# Reshaping a minibinder for a DUF4157 protein

The target is a DUF4157 domain-containing protein from the Terrabacteria group.

Target sequence: MAAIGEFFGEDFSRVRFLQMAAGSPAQHAGVLWAPRARAFAWSRNVLFPTGYETIYAGDAEWREENARTIAHELWHVLDFRRTGLIRWCWLYAREWRRHGLRKMRHAVHEVRAREAAAAFIKSEEFREARAKALSPQ

Starting binder sequence: NNNNDEEDENARYLLVELYFTLSAALKTLPVKKAEKMFKEKIKIMKEEVQKIVDEDDSEASRKLVKLVDFIEKELKKVVKKKKKKKKKKQ

Predicted structure:
């Protein structure tokens, strides 16, 4: 997603976009416990429980809902890059104690990711890249 | 109540995300530090979920308990695997 990298001012060329292995514990966890979750970010990876083809592959990434999901997860990748996994877990647990589990949508990590994704979707970079990608040859 | 259902699913999403990230973090740590982090984070998870059950014992809050139990079992495997590798190299 070159447009997202341009908008955030970051290089995401080494990020891996992967389908979780069929029947794996990771896929099972996502599907069973968080079935509305479309993607997860982890270190330099964006992982799709089942939706790689419908969210990311081909032209799918240019649908607004899919682009929003991808930008949201790439913000988490940036956050992991800047913070490190161990410190991220510590800061996340601190947010959890502050807000309570049911109100974790207010955790700073999630608020910033949602805001960044929303800003990207409204950006000229997204509009222009989407128009170029979806135009005939 | 629809608002509570959405909050509870968001809570489960965030717990699953934390599980993936914590699993990766534990794999990078020395055995003693991994054990300490595992015990500390599981304790926090259980405490926070128990507060929810104490305030609102429901199907949704019981799902959170089950999810934390699942996470504990899976992360314990990560720590145990690290211990077995250390023993095998001795």
């Amino acid at each position: 997603m070159a447009a997202i990298g341009e908008f955030f001012g970051e290089d995401f060329s080494r990020v891996r976009f992967l389908q979780m292995a069929a029947g794996s514990p990771a896929q099972h966890a996502g599907v069973l416990w968080a079935p509305r979750a479309r993607a997860f970010a982890w270190s330099r990876n964006v992982l799709f429980p089942t939706g790689y083809e419908t969210i990311y592959a081909g032209d799918a990434e240019w649908r607004e809902e899919n682009a929003r999901t991808i930008a949201h997860e790439l913000w988490h990748v940036l956050d992991f890059r800047r913070t490190g996994l161990i410190r991220w877990c510590w800061l996340y647990a601190r947010e959890w104690r502050r807000h309570g589990l049911r109100k974790m949508r207010h955790a700073v990590h999630e608020v910033r990711a949602r805001e960044a994704a929303a800003a990207f979707i409204k950006s000229e970079e997204f509009r222009e890249a989407r128009a170029k990608a979806l135009s005939p040859q | 109540n629809n608002n509570n259902d959405e909050e509870d699913e968001n809570a489960r999403y965030l717990l699953v995300e934390l599980y993936f990230t914590l699993s990766a973090a534990l794999k990078t740590l020395p055995v003693k530090k991994a054990e300490k982090m595992f015990k500390e984070k599981i304790k926090i998870m259980k405490e926070e979920v128990q507060k929810i059950v104490d305030e609102d014992d429901s199907e949704a809050s019981r799902k959170l308990v089950k999810l934390v139990d699942f996470i504990e079992k899976e992360l314990k495997k990560v720590v145990k695997k690290k211990k077995k590798k250390k023993k095998k190299k001795q």

All structures and binding changes here come from a computer model's assessment of predicted interfaces, and none is measured.

## 1. What does Leu29Met + Glu47Asp + Lys66Tyr + Leu67Asn do to the binder?

Predicted binding is sharply reduced, so the starting design remains the incumbent, the best so far. In that design, the binder's loop residue Leu29 rests against target Ile86, and Leu67 on helix 3 meets target Trp33. Lys66 only grazes that tryptophan, while Glu47 has no regular partner.

The variant cannot be placed reliably on the target. Polar asparagine may be a poor substitute for leucine beside an aromatic ring, but the four mutations cannot be judged separately.

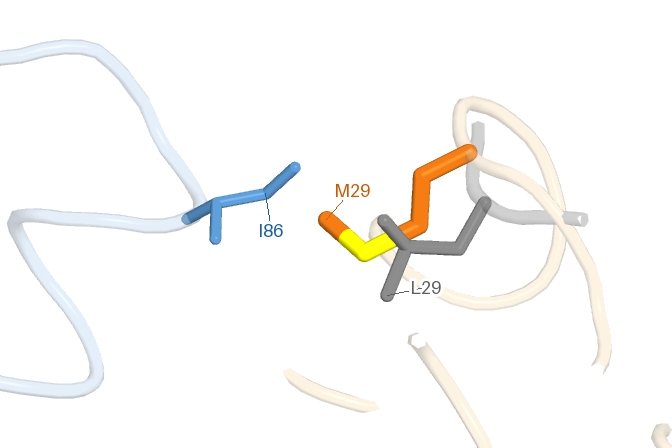
Leu29Met is overlaid on the earlier pose near target Ile86, with the old side chain gray, the new one orange and the target residue blue. Dashes in these pictures mark polar contacts in a single prediction; some don't hold up in repeat predictions, and the text doesn't count them.

## 2. How does Glu17Leu fare?

It is predicted to destabilize the complex and is dropped. Glu17, on binder helix 1, lies near two other negative charges, target Glu73 and Glu110. Leucine would remove that repulsion, yet the variant has no convincing binding arrangement. The old contacts do not explain the loss.

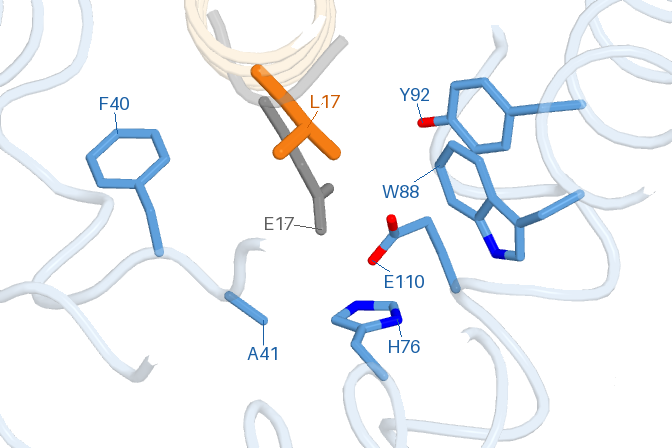
Glu17Leu is shown among target Phe40, His76, Trp88, Tyr92 and Glu110.

## 3. Does Glu7Asp make a difference?

Predicted binding is essentially unchanged, and the incumbent stays. Near the start of binder helix 1, Glu7 lies against target Lys103 and forms a salt bridge with it. The shorter aspartate gives up the packing but pairs with both Lys103 and Arg105. Elsewhere, binder Phe70 gains target His28, while binder Glu9 loses its salt bridge to target Arg36 and binder Leu18 leaves target Tyr92. These exchanges seem to cancel.

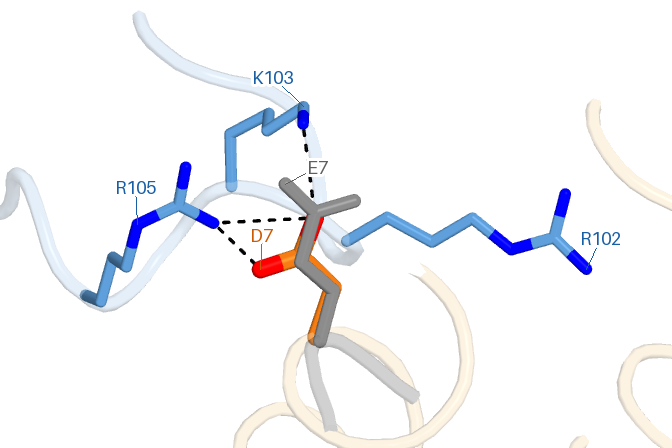
Glu7Asp appears beside target Arg102, Lys103 and Arg105.

## 4. What comes of Tyr13Phe + Glu17Arg + Lys41Glu + Lys63Glu?

The modelled interface deteriorates, and the set is discarded. Binder Tyr13 sits against target Ala37 and Phe40 and hydrogen-bonds to Glu73. Phenylalanine keeps the ring but lacks the hydroxyl for that bond.

The other mutations reverse charges, at position 17 near the target's glutamates and at two lysines that hardly reach the target. Arginine looks complementary to those glutamates, but without a dependable structure its contribution is unknown.

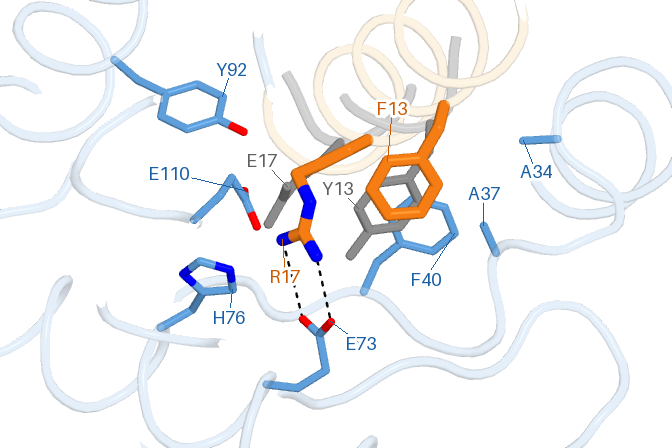
Glu17Arg and Tyr13Phe are drawn with target Ala37, Phe40, Glu73 and Glu110.

## 5. What happens with Thr21Asp?

Predicted binding falls steeply, so threonine stays. On binder helix 1, Thr21 nestles against target Trp88 and Cys89. The variant's position is uncertain, but a likely problem is the cost of stripping water from a charged carboxylate among largely nonpolar neighbors.

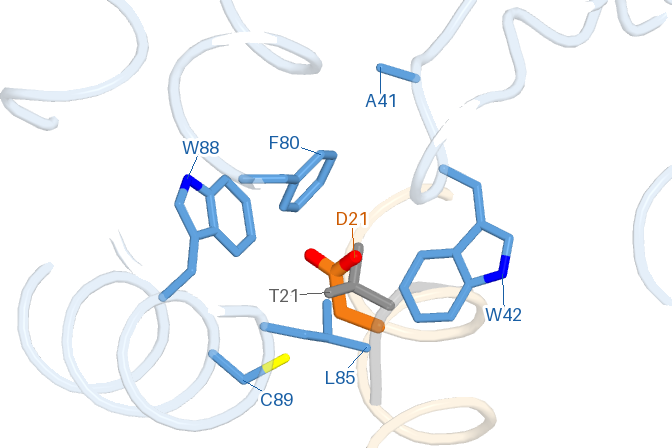
Thr21Asp is shown with target Trp42, Phe80, Leu85, Trp88 and Cys89.

## 6. How does the complex respond to Val16Met?

The mutation is predicted to destabilize it and is not kept. Binder Val16, also on helix 1, fits against target Ala29 and Phe40. Methionine is still hydrophobic but is longer and more flexible. No reliable arrangement emerges, so a shortage of room is only a plausible explanation.

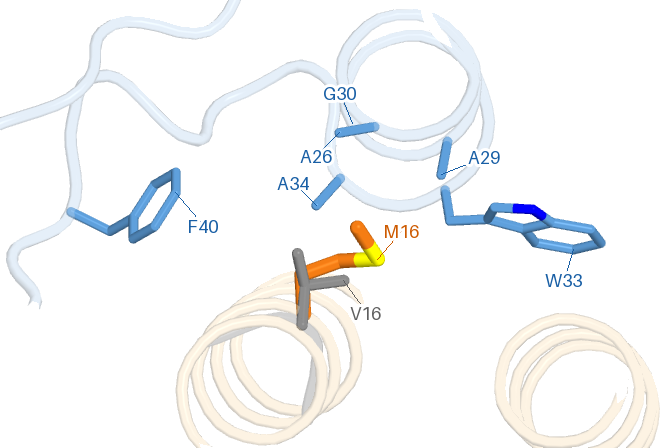
Val16Met appears among target Ala26, Ala29, Trp33 and Phe40.

## 7. What is the effect of Phe20Leu?

Predicted binding is improved, and this variant becomes the incumbent. The binder's phenylalanine on helix 1 touches target Met20, Ala26, Ala29 and Phe40. Leucine retains Ala26 and Phe40, lets go of the other two and reaches Trp42.

A smaller, branched hydrophobic side chain may fit more comfortably between the target's aromatic rings. The gain comes even though binder Glu9 loses its salt bridge to target Arg36.

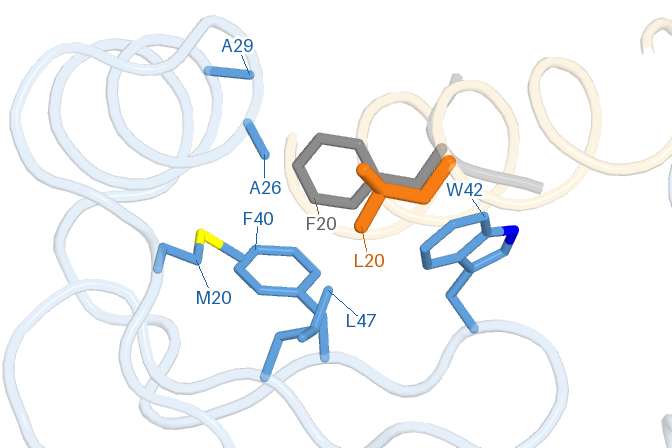
Phe20Leu is drawn with target Met20, Ala26, Ala29, Phe40, Trp42 and Leu47.

## 8. Does Glu40Gln make a difference?

The modelled interface is about as good as before, and the mutation is left behind. Position 40 on binder helix 2 has no lasting contact with the target as either glutamate or glutamine, which probably explains why removing its charge matters so little.

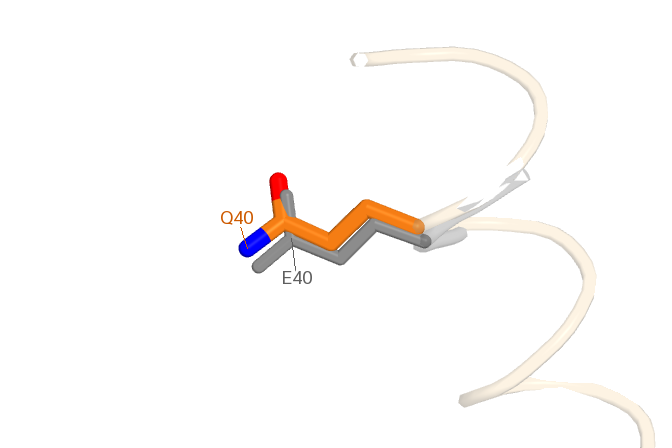
Glu40Gln is shown with no target residue near enough to draw.

## 9. How does Thr21Phe + Met45Leu + Ser61Glu + Lys66Met fare?

This set is predicted to destabilize the complex severely and is rejected. In the incumbent, binder Thr21 is surrounded by target Phe80, Leu85, Trp88 and Cys89. Binder Met45 and Lys66 lean on target Trp96 and Trp33, respectively, and Ser61 just brushes target Arg102.

A phenyl ring may be too bulky for the space around position 21. However, the variant has no trustworthy placement, and the other mutations could share the blame.

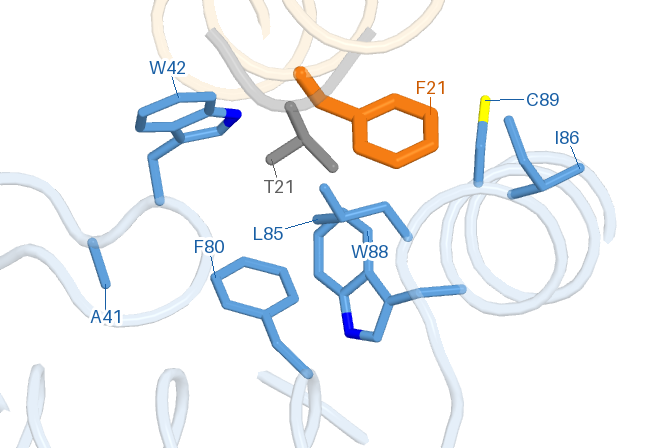
Thr21Phe appears among target Trp42, Phe80, Leu85, Trp88 and Cys89.

## 10. What does Glu7Asp do in the current incumbent?

Once again, predicted binding is effectively unchanged, and glutamate stays. Here binder Glu7 only rests against target Lys103. Aspartate touches Arg102 and Lys103 and forms salt bridges with Lys103 and Arg105. The added charge pairs may be worth little because water competes for them.

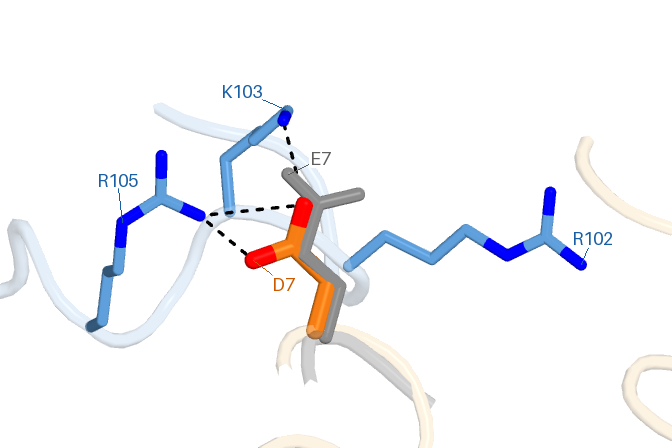
Glu7Asp is drawn near target Arg102, Lys103 and Arg105.

## 11. What comes of Glu9Arg + Glu17Leu + Leu22Gln + Leu67His?

The modelled interface deteriorates badly, leaving the incumbent in place. Binder Glu9 contacts target Ala34 and Arg36 and hydrogen-bonds to the latter's backbone, so arginine could bring like charges together. Binder Leu22 and Leu67 cover target Cys89 and Trp33, respectively, and both become more polar.

These changes might outweigh any relief from removing binder Glu17 near target Glu73. With no credible structure for the variant, the cause stays open.

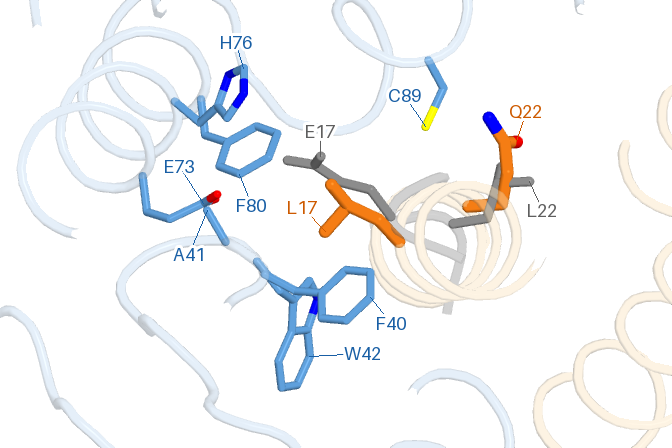
Glu17Leu and Leu22Gln are overlaid on the earlier pose with target Phe40, Glu73, His76 and Cys89.

## 12. What happens with Leu14Ser?

Predicted binding is greatly improved, giving a new incumbent. On binder helix 1, Leu14 presses against target Tyr92, Met104 and Glu110. Serine stays in touch with Tyr92 and Met104 and adds hydrogen bonds to Tyr92 and Trp96. Tyrosine and tryptophan carry polar groups on their rings, and a small hydroxyl can partner them where leucine cannot.

Other contacts shift too. Binder Ala11 reaches target Arg102 and binder Ser23 hydrogen-bonds to target Trp42, while binder Tyr13 loses its bond to target Glu73. The smaller side chain may let the helix settle differently.

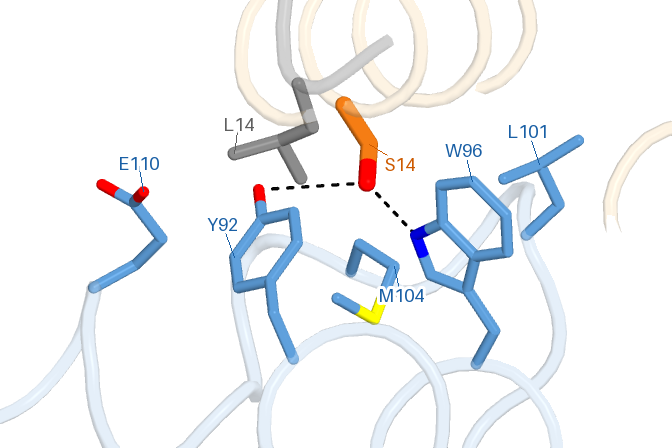
Leu14Ser is shown with target Tyr92, Trp96, Leu101, Met104 and Glu110.

## 13. What is the effect of Val16Thr + Glu17Leu + Thr21Asn + Phe70Asp?

Together they are predicted to stabilize the complex, and all four join the incumbent. Binder Thr16, similar in shape to valine, keeps target Ala29 and Phe40. Leu17 removes a negative charge near target Glu110 and lies against Phe40, Trp88 and Tyr92.

Binder Asn21 hydrogen-bonds to the target backbone at Ala41 and Ser43 while fitting against Phe80, Leu85 and Trp88. A neutral amide can make such bonds without burying a charge. On binder helix 3, position 70 trades target Pro25, His28 and Ala29 for Trp33.

No single mutation can take the credit. Glu17Leu alone reduces predicted binding in step 2, so its value may depend on its neighbors.

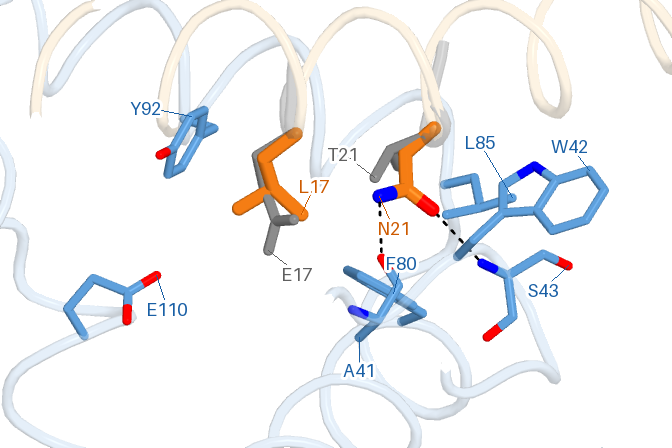
Thr21Asn and Glu17Leu appear with target Ala41, Ser43, Phe80, Leu85, Tyr92 and Glu110.

## 14. How does the complex respond to Tyr13Arg?

Predicted binding holds level, and tyrosine is retained. Both binder side chains lie along target Ala37 and Phe40, and arginine replaces the hydrogen bond to target Glu110 with a salt bridge. Each offers a long body and a polar tip, which apparently do much the same job.

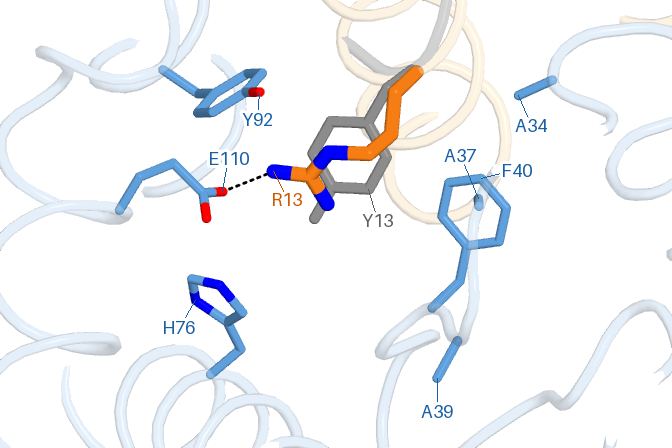
Tyr13Arg is drawn among target Ala37, Phe40, His76 and Glu110.

## 15. How does Glu9Tyr fare?

The modelled interface comes out about even, so the incumbent stands. Binder Glu9 rests on target Arg36, and tyrosine extends that contact to Ala37. Binder Asn10 and Ala11 gain hydrogen bonds to the target backbone at Arg102 and Leu101. Possibly offsetting this, binder Arg12 stops packing against target Trp33 and binder Tyr13 loses its bond to target Glu110.

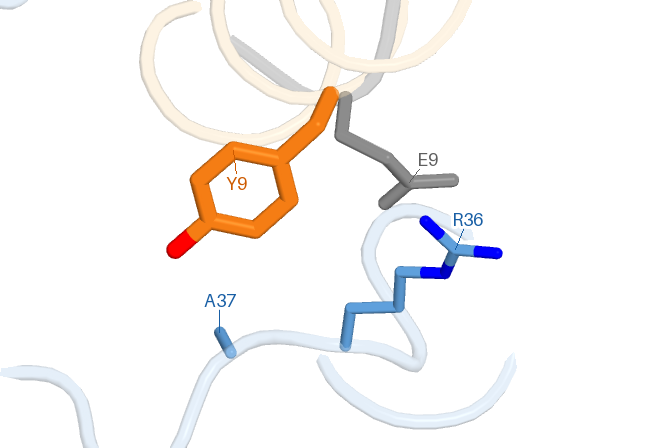
Glu9Tyr is shown beside target Arg36 and Ala37.

## 16. What does Glu6Arg + Asn10Trp + Asn21Glu + Glu48Tyr do?

Predicted binding is reduced, and the set is not adopted. Binder position 6 stays peripheral, while position 10, scarcely involved as asparagine, reaches target Met104, Arg105 and Glu110 as tryptophan. On binder helix 2, Tyr48 keeps target Trp96 but swaps a salt bridge with Arg97 for packing and a hydrogen bond to its backbone.

Binder Glu21 loses asparagine's bonds to target Ala41 and Ser43 and puts a charge among Trp42, Phe80 and Trp88. That echoes Thr21Asp and makes it a suspect, although this step does not isolate it.

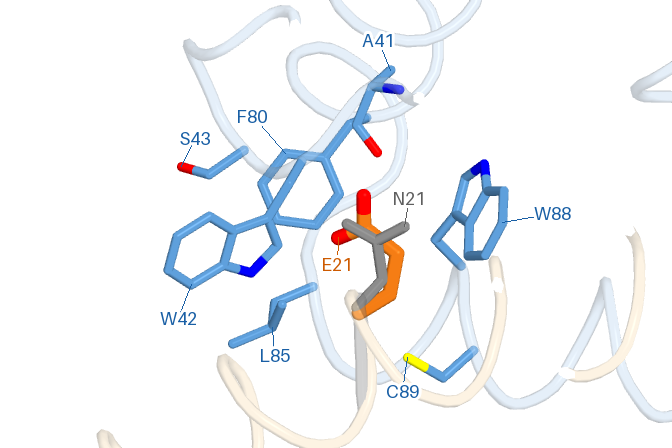
Asn21Glu appears with target Ala41, Trp42, Ser43, Phe80 and Trp88.

## What does this target want from a binder?

The best design is the incumbent from step 13, with predicted binding greatly improved over the start. It carries Leu14Ser + Val16Thr + Glu17Leu + Phe20Leu + Thr21Asn + Phe70Asp.

Final binder sequence: NNNNDEEDENARYSLTLLYLNLSAALKTLPVKKAEKMFKEKIKIMKEEVQKIVDEDDSEASRKLVKLVDDIEKELKKVVKKKKKKKKKKQ

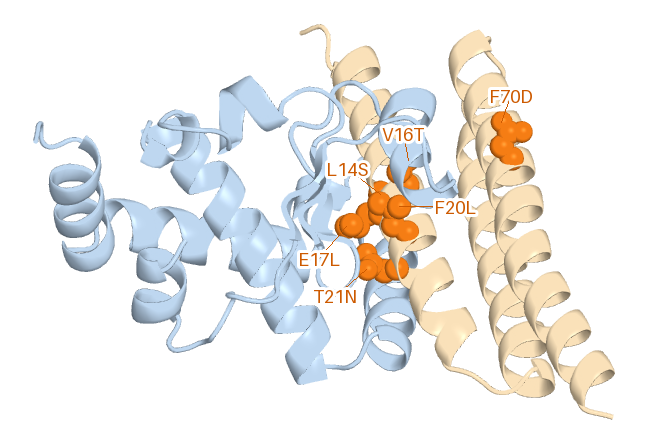
The whole final complex shows the target in pale blue and the binder in pale orange, with side chains that differ from the start as orange spheres.

Binder helix 1 carries most of the modelled interface. The predictions favor a small hydrogen-bonding serine at position 14, facing target Tyr92 and Trp96, and leucine over phenylalanine at 20, beside target Phe40 and Trp42. Each is supported by a single mutation. Compact Thr16, hydrophobic Leu17 and neutral Asn21 are favored only as a group, along with Asp70.

Around this center, binder Leu15, Leu18 and Met45 cover target Trp96, binder Leu22 meets target Cys89, and binder Leu67 meets target Trp33. Keeping these nonpolar looks prudent, although the polar replacements at 22 and 67 appear only within larger sets.

The predictions argue against methionine at binder position 16, negative charge at 21 and, less certainly, a bulky ring there. The charge and size adjustments tried singly at 7, 9, 13 and 40 change little. Overall, they favor modestly sized side chains that fit the target's aromatic surface and partner its polar groups, with little reward for extra salt bridges.